User: How can a minibinder cover exposed aromatic and aliphatic side chains while also satisfying the charges around them? That is the problem at this site on a cytoplasmic protein from Actinomycetes.

Target: MSAAGDRLQDTARRAALALPDVSHGYPFTPGLDVYKVAGKVFLIVTEDPDEQIITVKCEPEHARAQERGHASITPGRYLDKRHWISLGPGPGITERLVTDAVEDSYDLVAGQLPRRDRPSVR

Starting binder: SPDRDMVRALLATAHDLDEGQIVANEILEKTPPEKRFSIYRILLSLISDPELRDEVTEVYNELKAQ

Backbone model:
């Protein structure tokens, strides 16, 4: 467990909870805090003190660019590695980058919902 | 078997393909390496969705290569 990992995960939680129609909890196993919009996962916060990461959906080309640009950004741990990335603390992993990653994931997931299932604002 | 009952119960918490992948990934990662093939076969016996089956196989092979 590290202060940088705590800050990364706190930033991700705040960013997610600021978005409309978000729910979260531990539906599968303890230690995976799963954030959803209209029942669809867009953020996982991994509560492992030895591996403090978040996992978000990302456009494939942008995902590869982020992985190339940051040692602590890797292909998504739990999900399709083309469309998901995991972020750990490290050089260049700023509060802005984390917030943007969470918001972009939310937009991707919400944009893939049928029109009637999309959040009413954002 | 107790393993099959446990895997079925965990898979039942998943409501779509993404959630199924999360659950299957967690099951395999938390399984000791010596039991992973047995658990992998149980997973395939319980999953009918071809896309999820392919993703489970990819995860199993990835963990085996470690």
């Amino acid at each position: 467990m590290s202060a940088a990992g705590d800050r990364l995960q706190d930033t991700a939680r705040r960013a997610a909870l600021a978005l409309p129609d978000v729910s979260h909890g531990y539906p599968f196993t303890p230690g995976l805090d799963v954030y959803k919009v209209a029942g669809k996962v867009f953020l996982i916060v991994t509560e492992d003190p030895d591996e403090q990461i978040i996992t978000v959906k990302c456009e494939p080309e942008h995902a590869r660019a982020q992985e190339r640009g940051h040692a602590s950004i890797t292909p998504g741990r739990y999900l399709d590695k083309r469309h998901w990335i995991s972020l750990g603390p490290g050089p260049g992993i700023t509060e802005r980058l984390v917030t943007d990653a969470v918001e972009d994931s939310y937009d991707l997931v919400a944009g893939q919902l049928p029109r009637r299932d999309r959040p009413s604002v954002r | 078997s107790p393993d099959r009952d446990m895997v079925r119960a965990l898979l039942a918490t998943a409501h779509d393909l993404d959630e199924g992948q999360i659950v299957a990934n967690e099951i395999l990662e938390k399984t000791p390496p010596e039991k992973r093939f047995s658990i992998y076969r149980i997973l395939l016996s319980l999953i009918s969705d071809p896309e999820l089956r392919d993703e489970v196989t990819e995860v199993y092979n990835e963990l085996k290569a470690q």

Model: The binder uses its second helix, setting I22 against the target's F28, V41, I44 and L79. Its D16, E19 and E29 form salt bridges with the target's K40, K36 and R77, respectively. All structures and outcomes here are computed, not measured. Each round mutates the template, meaning the best binder so far.

User: What does E29D do in the second helix?

Model: Computed binding goes up, and D29 enters the template. Both acids pair with target R77, so the contacts don't explain the shorter one's advantage.

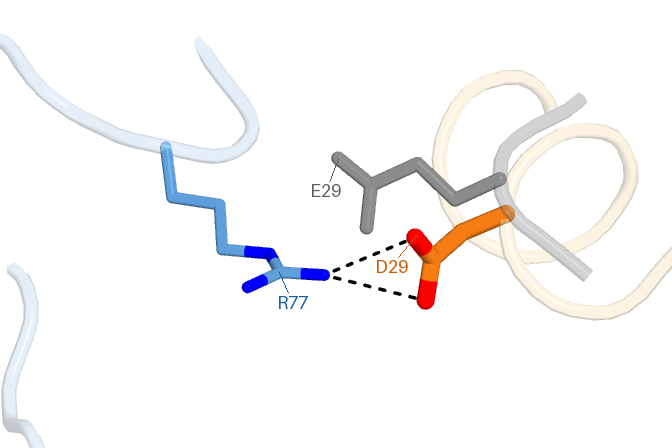
E29D beside target R77, with the old side chain gray, the new one orange and target residues blue. Each close-up shows one of several predicted models, with close polar atoms joined by dashes; some don't hold up in repeat predictions, and the text doesn't count them.

User: And E26L, one turn back?

Model: Computed binding holds steady, so the template keeps E26. Leucine retains target L32 and Y78 and adds T29, while binder Q21 gains a hydrogen bond to the backbone of target D80. These additions bring no clear benefit.

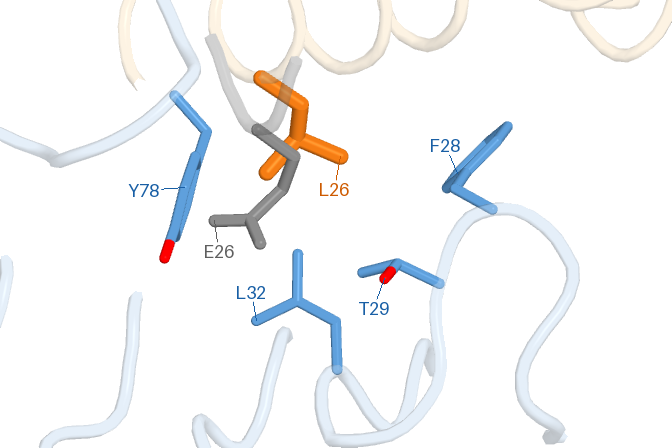
E26L with target F28, T29, L32 and Y78.

User: What about D16Y, in the loop before that helix?

Model: Computed binding goes down sharply. Tyrosine lacks the charge that pairs aspartate with target K40, and the variant has no reliable placement on the target.

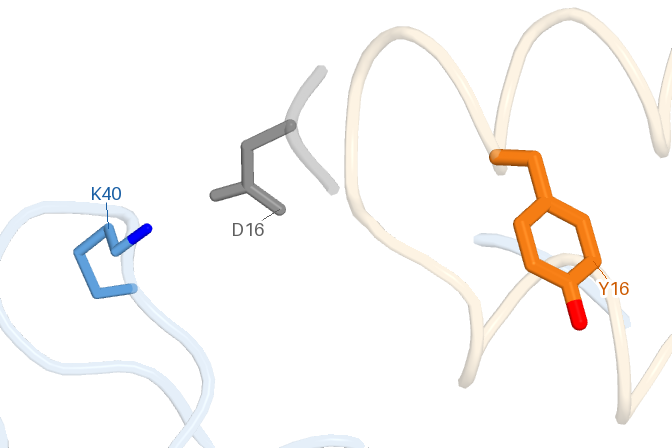
D16Y laid onto the template's pose, near target K40.

User: D16L, then?

Model: Leucine also sends computed binding far down, leaving the complex uncertain. It is smaller than tyrosine, but its hydrocarbon offers nothing to the charge on target K40.

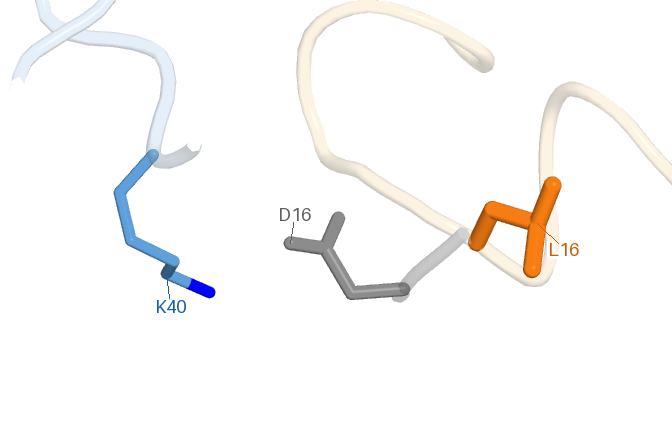
D16L overlaid on the template's pose, beside target K40.

User: How does D16Q compare?

Model: Again computed binding goes down steeply, with no dependable pose. Glutamine can hydrogen-bond but is neutral, so these replacements together suggest that the negative charge facing target K40 matters. D16 stays.

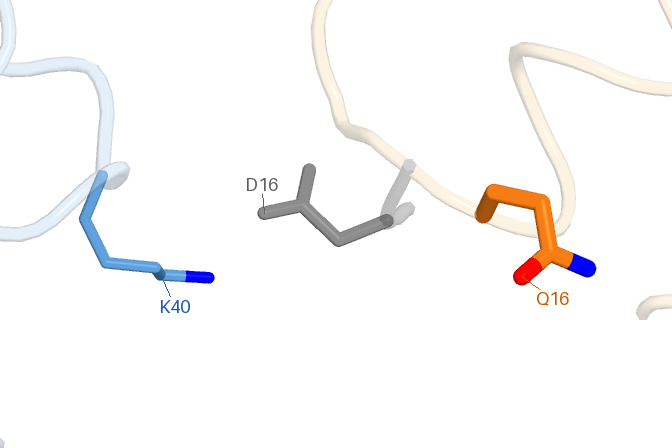
D16Q superimposed on the template's pose, with target K40.

User: What happens with I22V, in the middle of the interface?

Model: Computed binding goes down, and isoleucine stays. Valine still meets target F28, I44 and L79 but trades V41 for Y78, while binder N25 loses its contact with target Y78. With one carbon fewer, it probably fills this hydrophobic patch less well.

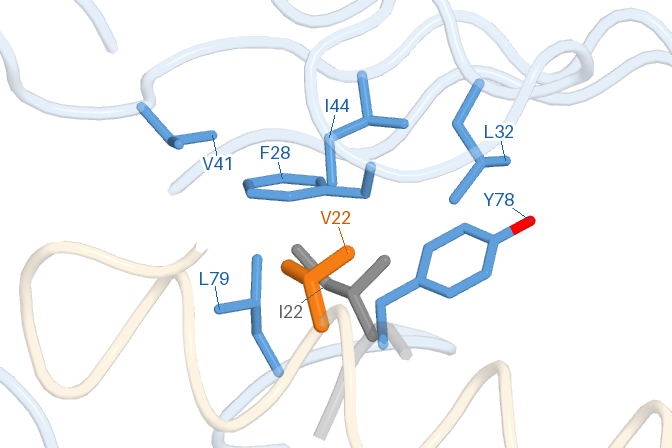
I22V among target F28, L32, V41, I44, Y78 and L79.

User: And V23Y next door?

Model: This takes computed binding a long way down. Valine rests against target F28, whereas the tyrosine variant cannot be placed with confidence. Its large ring may not fit there.

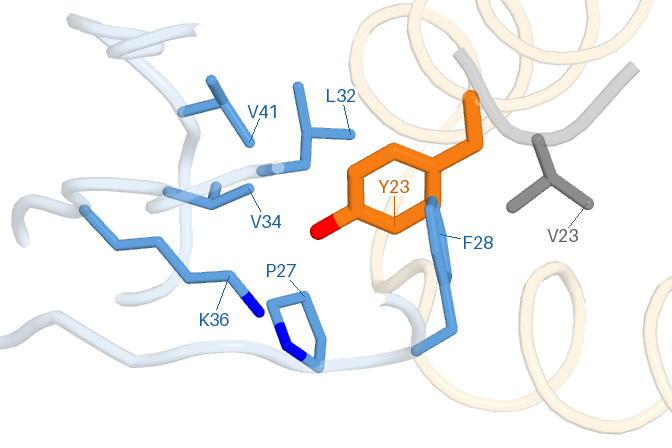
V23Y with target P27, F28, L32, V34, K36 and V41.

User: What does T13M do in the first helix?

Model: Computed binding goes down heavily, and no trustworthy pose emerges. Threonine only grazes target P27 and F28, so its contacts don't account for so large a loss. The template keeps both T13 and V23.

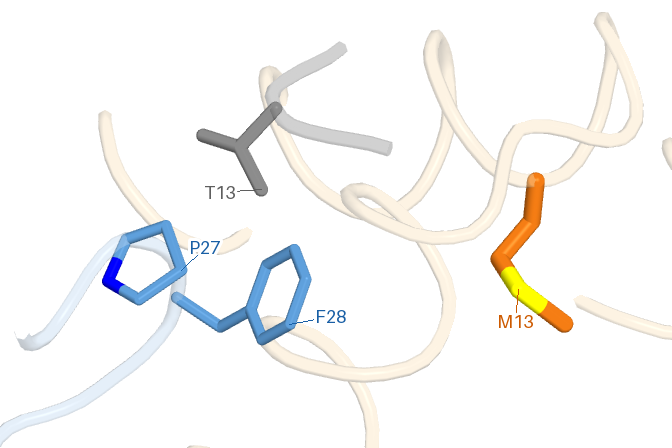
T13M laid onto the template's pose, near target P27 and F28.

User: Back on the second helix, what about E19G?

Model: Computed binding goes far down, with the binder's position unresolved. Glutamate lies against target F28 and pairs with K36. Glycine can do neither and may also loosen the helix, and the template is unchanged.

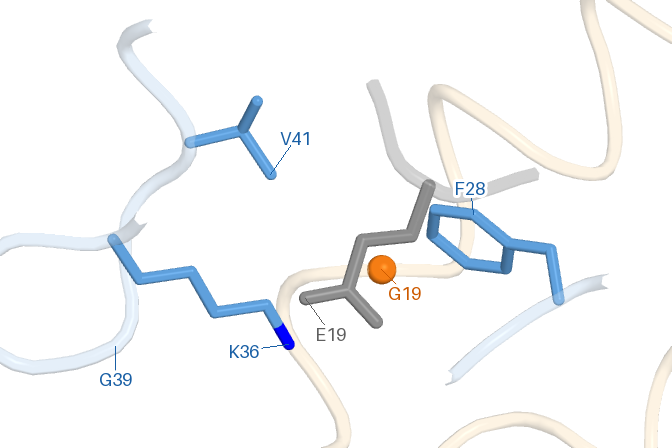
E19G with target F28, K36, G39 and V41.

User: How does the round with N25T turn out?

Model: Computed binding goes up, so T25 is carried forward. Like asparagine, this second-helix threonine touches target Y78. Binder Q21 and I22 now meet that ring too, and binder T13 settles against target F28, suggesting a closer fit overall.

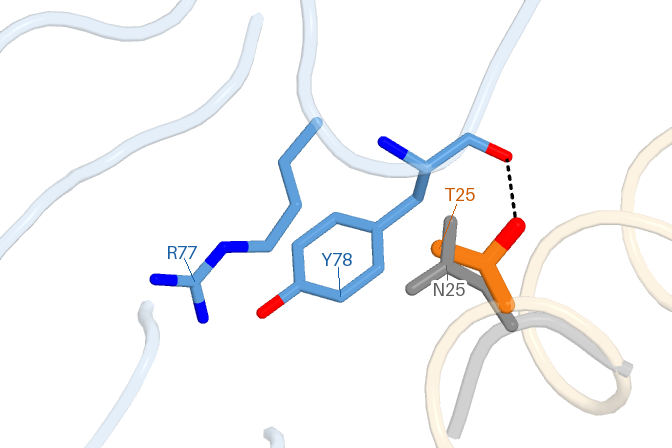
N25T beside target R77 and Y78.

User: What if D29E restores the original glutamate?

Model: Computed binding is about level, and D29 remains. The salt bridge to target R77 persists, though those from binder K30 to target D48 and binder E62 to target K81 disappear. Either acid seems to serve in this setting.

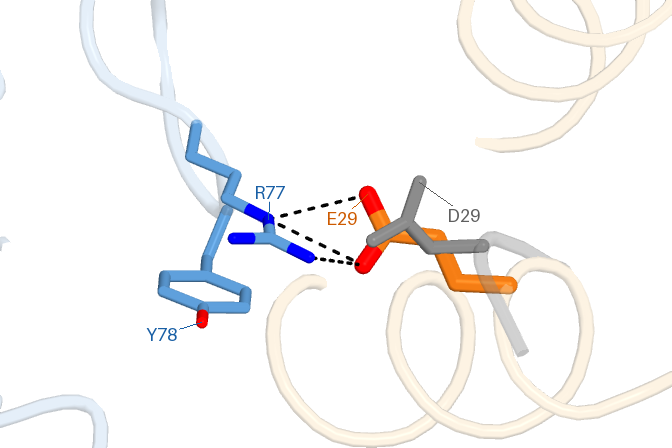
D29E beside target R77 and Y78.

User: And E26L with T25 present?

Model: There is little change in computed binding, so E26 stays. Glutamate here touches target L32, while leucine also reaches T29 and Y78, and binder Q21 again bonds to the backbone of target D80. Losses may offset this: binder T13, I22 and K30 give up contacts with target F28, V41 and D48, respectively.

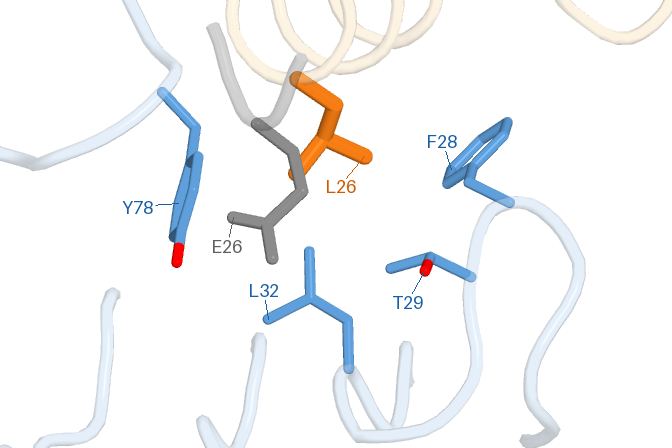
E26L among target F28, T29, L32 and Y78.

User: What comes of I22T?

Model: Computed binding goes down drastically, and the pose becomes unreliable. The template's isoleucine contacts target F28, V41, I44, Y78 and L79. Threonine is smaller and brings a hydroxyl that is probably costly to bury among them.

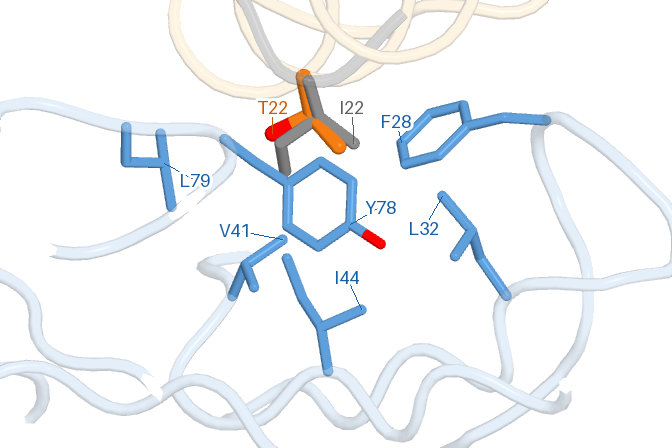
I22T overlaid on the template's pose, among target F28, L32, V41, I44, Y78 and L79.

User: And E19I?

Model: It drives computed binding far down, with no convincing placement. Isoleucine could in principle cover target F28, but cannot replace the salt bridge to K36. Alongside the glycine result, this points to a need for the charge. E19 and I22 both stay.

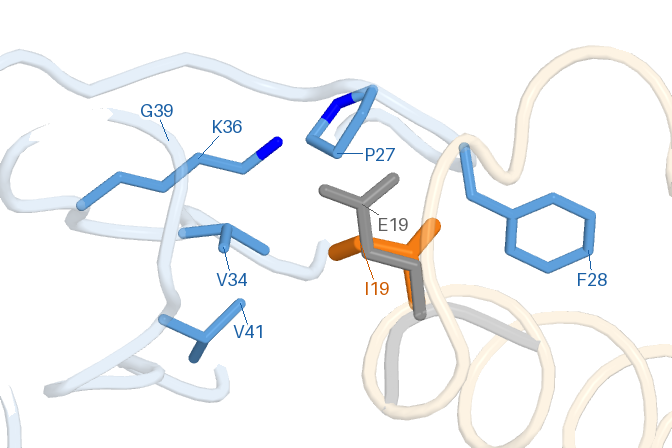
E19I with target P27, F28, V34, K36, G39 and V41.

User: What about E55F, over in the fourth helix?

Model: Computed binding goes up, and the template takes F55. Glutamate has no stable target contact, whereas phenylalanine reaches target L79, plausibly shielding more of it from water. Binder E26 gains a hydrogen bond to target T29 and contact with Y78. Meanwhile, binder Q21 leaves target Y78 and L79, and binder T13 leaves target F28.

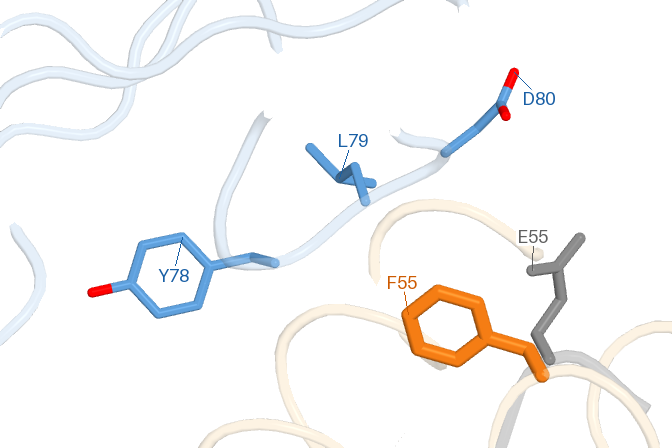
E55F near target Y78, L79 and D80.

User: What do E26L and D29E do together on this template?

Model: With the pair, computed binding goes up, and both are kept. Leucine replaces the hydrogen bond to target T29 with nonpolar contact and retains L32 and Y78, while binder E29 maintains the bridge to target R77. Binder Q21 regains target L79, and binder Q21 and T25 hydrogen-bond to the backbones of target D80 and Y78, respectively. Neither mutation is tested alone alongside F55, so neither can take the credit.

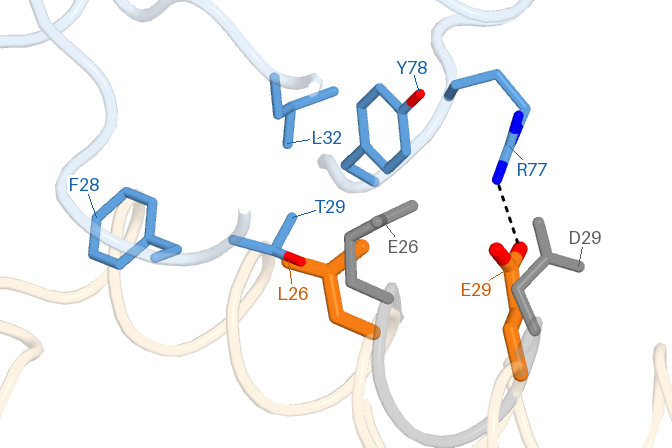
E26L and D29E with target F28, T29, L32, R77 and Y78.

User: Which design ranks highest overall?

Model: This one: SPDRDMVRALLATAHDLDEGQIVATLILEKTPPEKRFSIYRILLSLISDPELRDFVTEVYNELKAQ

It differs from the start by N25T, E26L and E55F, with position 29 back at glutamate. Its computed binding is far above the start's, and its interface is predicted with confidence.

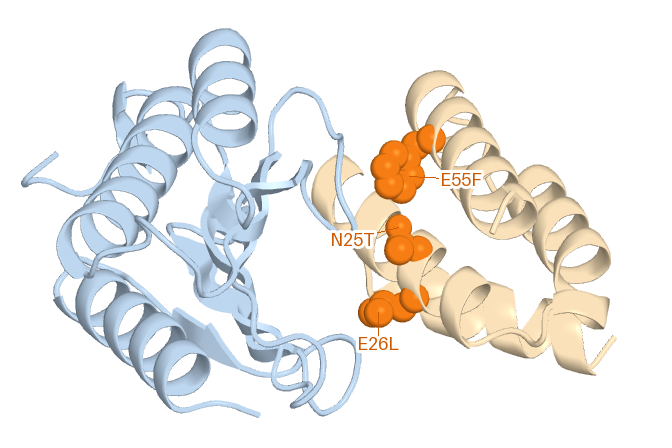
The whole complex, with the target pale blue, the binder pale orange and side chains that differ from the start as orange spheres.

User: So what does this target want from a binder?

Model: The predictions favor a hydrophobic center edged with acids. Binder position 22 prefers isoleucine for the patch formed by target F28, V41, I44, Y78 and L79, and position 23 suits a compact valine against target F28. Binder T25 covers target Y78, and binder F55 adds a ring against target L79. Leucine at binder position 26 is favored in company with E29 and F55, but is neutral on earlier templates.

At the edges, the predictions favor binder D16 facing target K40, binder E19 facing target K36, and an acid at 29 facing target R77, its best length depending on context. They disfavor removing the binder's charge at 16 or 19, making 22 smaller or polar, and putting bulkier residues such as methionine at 13 or tyrosine at 23.